# Fitting an antibody to a loop-rich surface of a DUF6894 protein

A surface that mixes aromatic and aliphatic side chains with charged groups and exposed backbone poses a double problem: a binder must cover the nonpolar atoms while replacing the hydrogen bonds that the polar ones make with water. The DUF6894 domain-containing protein from Methylobacterium presents such a site, formed largely from loops. All structures and changes in binding described here come from computation, not from experiment.

Target sequence: MARYRFHATNGYAFVLDAVGRDVRRPERLTRRAVEVAESVMEELDDQEDWSEWSVTVHDLSGRRVLVQPFVSRAGGASQAA

Starting antibody Fv: VH: QVQLQESGPGLVKPSETLSLTCTVSGFFYKYDDLHWVRQAPGKGLEWLGVILSSGSKHYNTPFTSRLTISVDTSKNQFSLKLSSVTAADTAVYYCARNNVRLKDHWGQGTLVTVSS VL: EIVLTQSPDFQSVTPKEKVTITCRASQSVVKYLHWYQQKPDQSPKLLIKHASKLASGIPSRFSGSGSGTDFTLTINSLEAEDAATYYCQQFFDLTVTFGQGTKLEIK

Co-folded model of the target and the binder:
């Protein structure tokens, strides 16, 4: 189990994850990132265009380990950082 | 429309603290970020730091020991303090706002000269 | 830190010619690379967002391309008013980096 931070960004603004989330296995990072994206879209209901947004996942040393687009062009596939 | 205006002394003595205020007029979108950027005469743009809408602050590495950015939301003001200045800190200082709708607003800039 | 390196540093160009400016990032910024234009004694002005998306009010002779680490700004038919310094910029990793700038002058 390791702790990761799940930030959302469109390259101009950030929704910062100051607390982080424990994830038991690295294989689950994509699913957690999708859940974070869905939560951000629900919370920020005044945003009309999510196509440029991504979740960036960082370990506690700050290393970026995953980039998950909010809107996937290939049916939800994620890309590693 | 959103407008930003930098204000502060144009002349600062070496070793003192440079202090600037940016007044933001107009409305704010959620998750707007407020930046300070500077440009030494004849040189390129140098990012100093940002305060995110969450209140989290991130500084460019060379400035982490000297730079403080703050915001007063009741006055729509956002401020910069840079301590222990030298002639190398002479520059035009800009405040800028980025928003989640990809709109970008910059102040006019204010020249700060560090000189005895 | 993500370092952005532009090329060229300076270019003297004839009106109506095509101009190409490149920006290389030391790490992938995906598509989160932006281009700014700055004329003398003015604030920077956003030209291109997200590598290829034209900002509001920018003439269609400007275009951008690239992703990952290699990006290009193109001016397809240079006009005299395009004499300026151009910067690439990223804000992907909670820090902002600018390229060193490319100055365009008119012959």
């Amino acid at each position: 189990m390791a702790r990761y931070r799940f930030h959302a960004t469109n390259g101009y603004a950030f929704v910062l994850d100051a607390v982080g989330r424990d994830v038991r296995r690295p294989e689950r990072l994509t699913r957690r990132a999708v859940e974070v994206a869905e939560s951000v879209m629900e919370e920020l209901d005044d945003q009309e265009d999510w196509s440029e947004w991504s979740v960036t996942v960082h370990d506690l040393s700050g290393r970026r380990v995953l980039v998950q687009p909010f809107v996937s062009r290939a049916g939800g596939a994620s890309q590693a950082a | 429309q959103v407008q930003l205006q930098e204000s502060g002394p144009g002349l600062v003595k070496p070793s003192e603290t440079l202090s600037l205020t940016c007044t933001v007029s107009g409305f704010f979108y959620k998750y707007d970020d407020l930046h300070w950027v500077r440009q030494a005469p004849g040189k390129g743009l140098e990012w100093l730091g940002v305060i995110l809408s969450s209140g989290s602050k991130h500084y460019n590495t060379p400035f982490t020991s000297r730079l403080t950015i703050s915001v007063d939301t009741s006055k729509n003001q956002f401020s910069l303090k840079l301590s222990s200045v030298t002639a190398a800190d002479t520059a035009v200082y800009y405040c800028a706002r980025n928003n989640v709708r990809l709109k970008d607003h910059w102040g006019q800039g204010t020249l700060v000269t560090v000189s005895s | 830190e993500i370092v952005l390196t532009q090329s060229p540093d300076f270019q003297s160009v004839t009106p109506k010619e095509k101009v190409t400016i490149t920006c290389r990032a030391s790490q992938s910024v995906v598509k989160y690379l932006h281009w700014y234009q700055q004329k003398p004694d003015q604030s920077p002005k956003l030209l291109i967002k997200h590598a290829s998306k034209l900002a509001s009010g920018i003439p269609s002779r400007f275009s951008g391309s690239g992703s990952g680490t290699d990006f290009t700004l193109t001016i397809n038919s240079l006009e005299a008013e395009d004499a300026a310094t151009y910067y690439c910029q990223q804000f992907f990793d909670l820090t902002v980096t600018f390229g060193q700038g490319t100055k365009l002058e008119i012959k």

Residues are numbered sequentially along each chain, not by an antibody convention. Each mutant is compared with the parent sequence, the best design up to that point. The starting antibody has no reliably modelled position on the target, so its contacts cannot be assigned.

## 1. Heavy-chain position 52

The first mutant changes L to E at position 52, in heavy-chain CDR-H2. It is predicted to bind worse. The antibody remains unplaced, so a penalty for exchanging nonpolar surface for charge is only a conjecture.

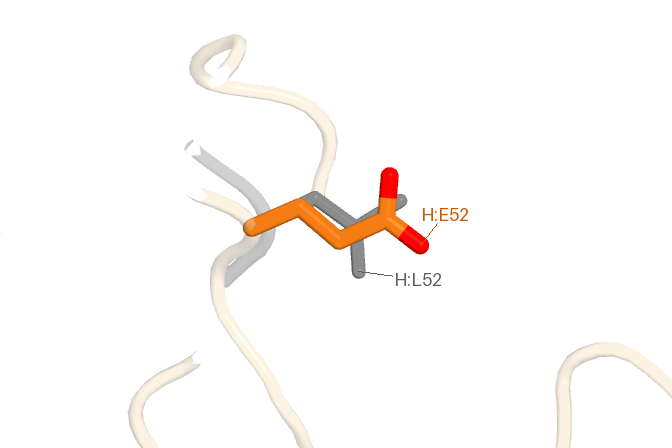
Heavy-chain L to E at position 52, with the old binder superimposed on the new pose (old side chain gray, new orange; target residues, blue elsewhere, are too distant to draw). Here and below, any dashes link polar atoms that lie close in one sampled model; some don't hold up in repeat predictions, and the text doesn't count them.

## 2. Heavy-chain position 102

Changing L to G at position 102 removes a side chain from heavy-chain CDR-H3. Predicted binding is about the same. The glycine only grazes target N10 and Y12, and is not retained.

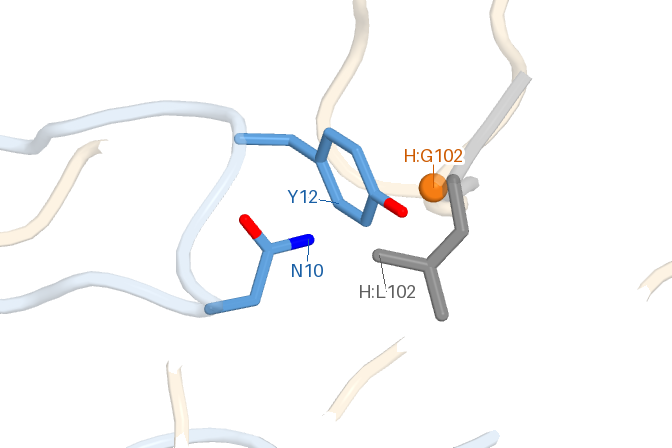
Heavy-chain L to G at position 102, with target N10 and Y12.

## 3. Light-chain position 50

In light-chain CDR-L2, H to F at position 50 exchanges a polar ring for a nonpolar one. The calculation disfavors it. Hydrogen bonding may matter here, but the model is too uncertain to say.

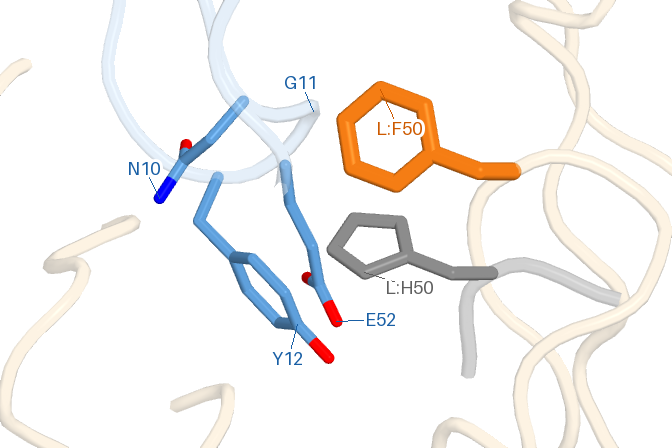
Light-chain H to F at position 50, with target N10, G11, Y12 and E52.

## 4. Heavy-chain position 30

The substitution K to S at position 30 removes a positive charge from heavy-chain CDR-H1. It is expected to hurt. Reduced attraction to the site's acidic residues is plausible, although this mutant yields no dependable contacts.

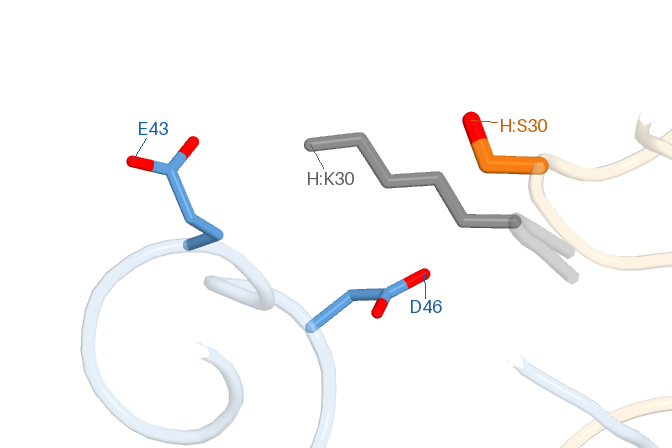
Heavy-chain K to S at position 30, with target E43 and D46.

## 5. Heavy-chain position 31 and light-chain position 30

This mutant combines heavy-chain Y to H at position 31 with light-chain V to L at position 30. The calculation finds little difference, and the parent sequence stands. The histidine rests against target L44, while the leucine just brushes target V67.

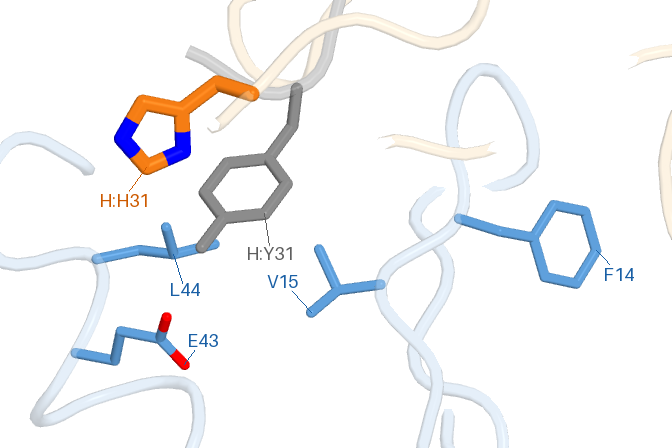
Heavy-chain Y to H at position 31, with target F14, V15, E43 and L44.

## 6. Light-chain position 92

In light-chain CDR-L3, F to Y at position 92 adds a hydroxyl to the ring. The mutant is predicted to bind more weakly. Polarity may be unwelcome here, but no reliable geometry emerges to test that inference.

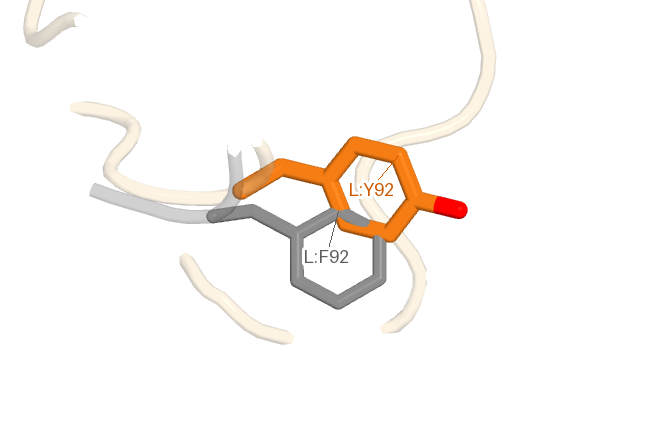
Light-chain F to Y at position 92, with the old binder superimposed on the new pose and no target residue near enough to draw.

## 7. Light-chain positions 92 and 94

Two light-chain substitutions come together, F to S at position 92 and L to P at position 94. The pair is inferior by the score. The complex remains ill-defined, and the effects of losing a ring and constraining the backbone cannot be separated.

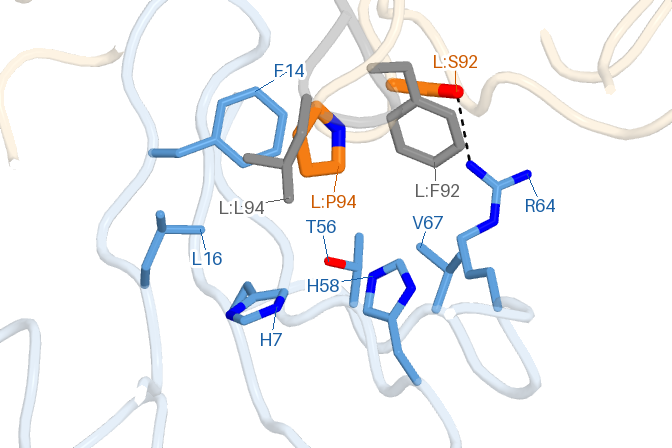
Light-chain F to S at position 92 and L to P at position 94, with target H7, F14, L16, T56, H58, R64 and V67.

## 8. Light-chain position 34

The change H to N at position 34 puts a smaller polar group in light-chain CDR-L1. It is predicted to bind worse. There are no trustworthy contacts to explain why.

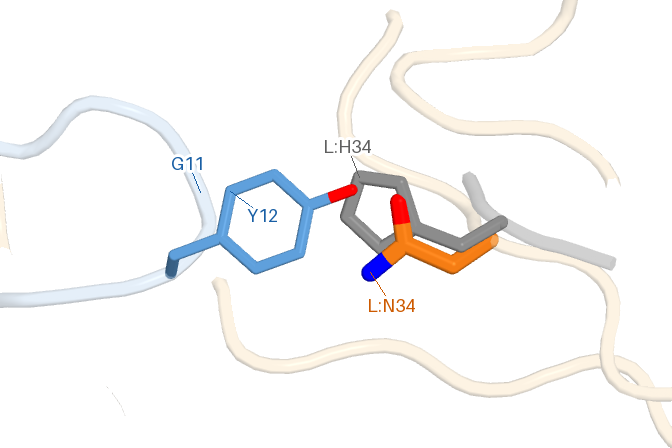
Light-chain H to N at position 34, with target G11 and Y12.

## 9. Heavy-chain position 52

Heavy-chain L to F at position 52 replaces a branched side chain with an aromatic ring. This mutant is predicted to bind far more tightly and becomes the parent sequence.

The antibody now adopts a defined position, with heavy-chain F52 against target F14 and L16. A broad ring probably covers this nonpolar patch more fully than leucine does, a reading that also fits the poorer result with glutamate.

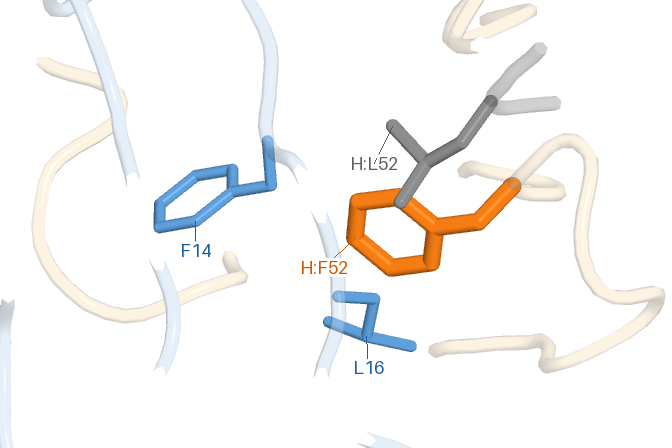
Heavy-chain L to F at position 52, with target F14 and L16.

## 10. Heavy-chain position 29 and light-chain position 92

Heavy-chain Y to F at position 29 accompanies light-chain F to A at position 92. In the parent sequence, the tyrosine hydrogen-bonds to target D46, and light-chain F92 lies against target T56, R64 and V67. The calculation strongly disfavors the pair.

Heavy-chain F29 makes no persistent contact, and light-chain A92 has only a backbone hydrogen bond to target R64. New packing of heavy-chain R101 on target D46 and light-chain Y32 on target T9 apparently cannot compensate. The missing hydroxyl, the missing ring or both could be responsible.

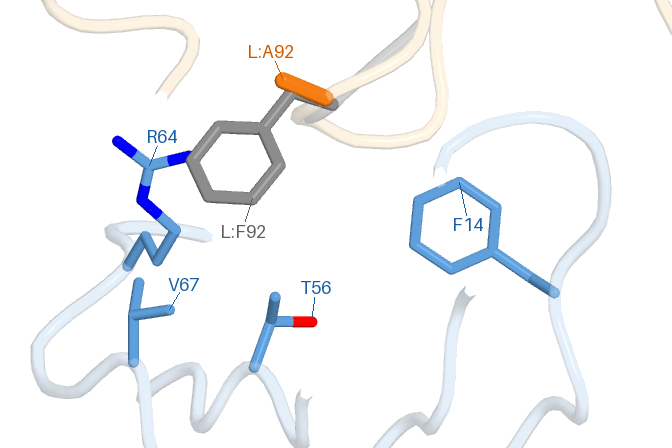
Light-chain F to A at position 92, with target F14, T56, R64 and V67.

## 11. Light-chain position 53

Light-chain K to R at position 53 alters a residue that forms a salt bridge with target E52. Predicted binding is essentially unchanged, and lysine stays. Arginine only skims target D49 and E52, suggesting that this particular bridge is dispensable when the charge is preserved.

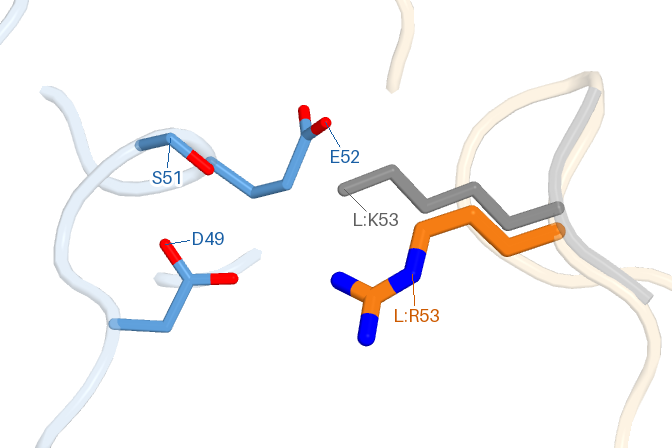
Light-chain K to R at position 53, with target D49, S51 and E52.

## 12. Heavy-chain position 102 and light-chain position 92

Heavy-chain L to Y at position 102 is paired with light-chain F to K at position 92. The leucine contacts target Y12, and the phenylalanine target T56, R64 and V67. The mutant is predicted to bind far worse.

The antibody can no longer be placed reliably. Tyrosine might crowd target Y12, or lysine might repel target R64, but neither effect is isolated.

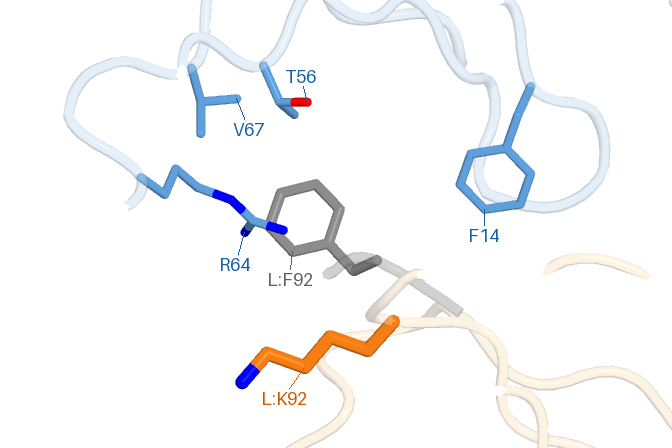
Light-chain F to K at position 92, with target F14, T56, R64 and V67.

## 13. Heavy-chain position 98 and light-chain position 92

Heavy-chain N to S at position 98 joins light-chain F to L at position 92. The asparagine rests on target Y12, while the phenylalanine meets target T56, R64 and V67. The pair is superior by the score, and both substitutions enter the parent sequence.

Serine still touches target Y12 and adds a hydrogen bond to its backbone. Leucine contacts only target R64. Further packing appears between heavy-chain V100 and target L44, light-chain D93 and target R64, and light-chain L94 and target L16. The smaller residues may let both loops settle closer, although neither can be credited alone.

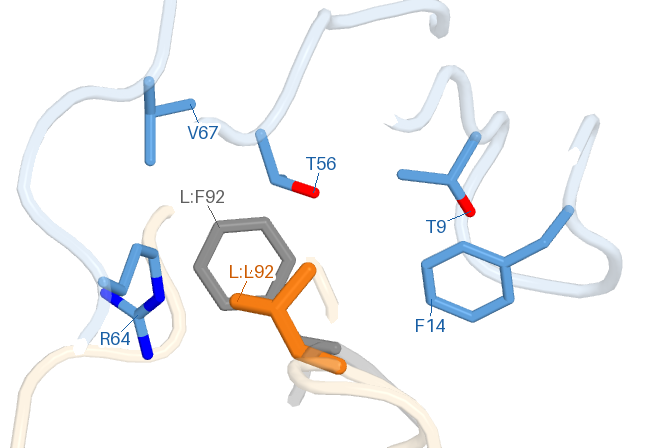
Light-chain F to L at position 92, with target T9, F14, T56, R64 and V67.

## 14. Light-chain position 94

Light-chain L to P at position 94 now appears alone, replacing a leucine that touches target H7, F14 and L16. The calculation is indifferent, so leucine is kept.

Proline touches the same residues, which may explain the tolerance. Light-chain L92 gains contact with target T56, while heavy-chain V100 and D104 lose their packing against target L44 and Y12, respectively.

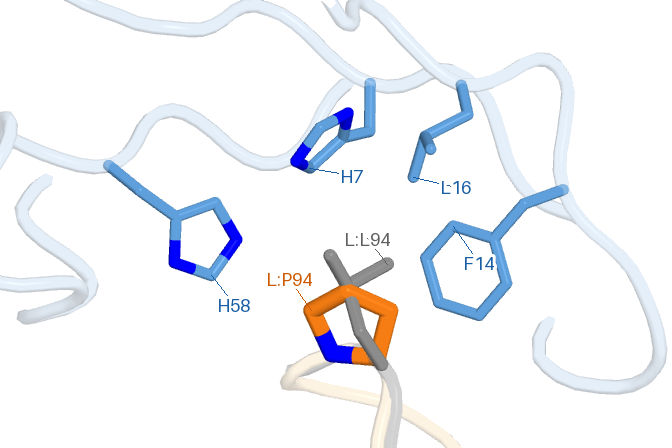
Light-chain L to P at position 94, with target H7, F14, L16 and H58.

## 15. Heavy-chain position 33

Heavy-chain D to N at position 33 neutralizes a residue that touches target A13 and hydrogen-bonds to the backbone of target F14. The substitution is expected to help and is carried forward.

Asparagine preserves both interactions, probably at a lower cost of shedding water than a charged carboxylate pays. Heavy-chain K103 now packs against target G11 and Y12, and light-chain H34 against target G11. Heavy-chain S98 and D104 lose packing with target Y12, as does light-chain K53 with target E52.

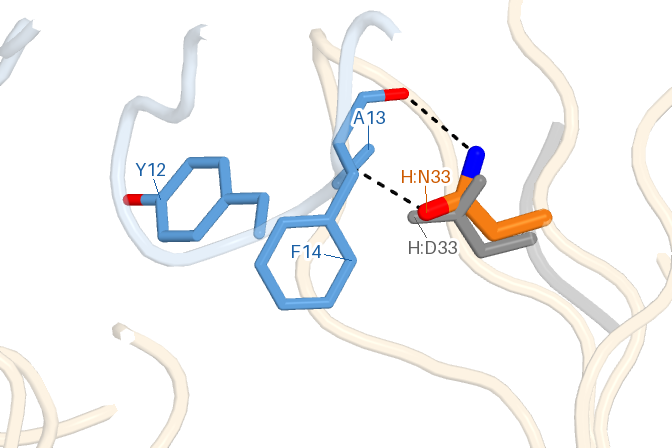
Heavy-chain D to N at position 33, with target Y12, A13 and F14.

## 16. Heavy-chain position 33

Heavy-chain N to S at position 33 shortens the side chain that meets target A13 and the F14 backbone. The mutant is predicted to bind more weakly, so asparagine remains.

Serine holds no lasting contact, presumably because it cannot reach. The packing just gained by heavy-chain K103 and light-chain H34 disappears. Heavy-chain S98 and light-chain H34 now lie against target Y12, and light-chain Y32 bonds to the backbone of target S54, apparently without making up the loss.

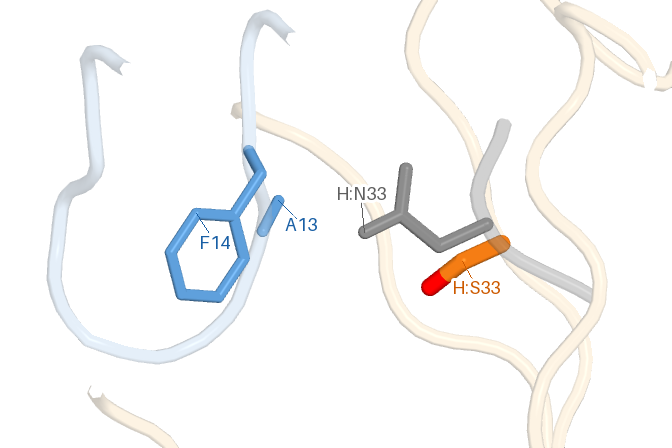
Heavy-chain N to S at position 33, with target A13 and F14.

## The resulting design

Mutant 15 is the best overall, carrying heavy-chain N33, F52 and S98 and light-chain L92. It is predicted to bind far better than the starting antibody, through a confidently modelled interface.

Final sequence: VH: QVQLQESGPGLVKPSETLSLTCTVSGFFYKYDNLHWVRQAPGKGLEWLGVIFSSGSKHYNTPFTSRLTISVDTSKNQFSLKLSSVTAADTAVYYCARSNVRLKDHWGQGTLVTVSS VL: EIVLTQSPDFQSVTPKEKVTITCRASQSVVKYLHWYQQKPDQSPKLLIKHASKLASGIPSRFSGSGSGTDFTLTINSLEAEDAATYYCQQFLDLTVTFGQGTKLEIK

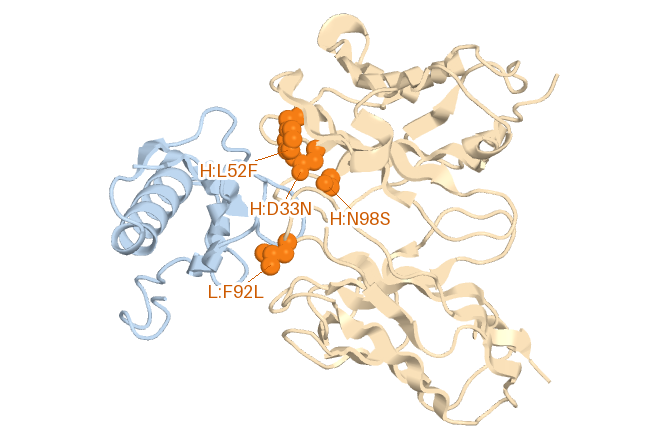
The final complex, with the target pale blue, the binder pale orange and side chains that differ from the start as orange spheres.

## What the target asks of a binder

The predictions most clearly favor an aromatic ring at heavy-chain position 52, over target F14 and L16. Light-chain F91, L94 and V96 extend the nonpolar cover of target F14, and proline is tolerated at position 94. Light-chain position 92 appears to suit a sizeable nonpolar residue, leucine or phenylalanine, although most of that evidence comes from paired substitutions.

Along the target backbone from N10 to F14, the predictions favor neutral hydrogen-bonding side chains of suitable reach. Asparagine outperforms both aspartate and serine at heavy-chain position 33, and heavy-chain S98 and light-chain H34 and H50 bond to the same loop. Complementary charges surround this center in the model: heavy-chain K30 and R101 meet target E43 and D46, light-chain K31 and K53 meet target E52, and light-chain D93 meets target R64.

The calculations argue against acidic residues at heavy-chain positions 33 and 52, serine in place of heavy-chain K30, and the tested replacements of light-chain H34 and H50. Less certainly, they also disfavor very small, polar or positively charged residues at light-chain position 92.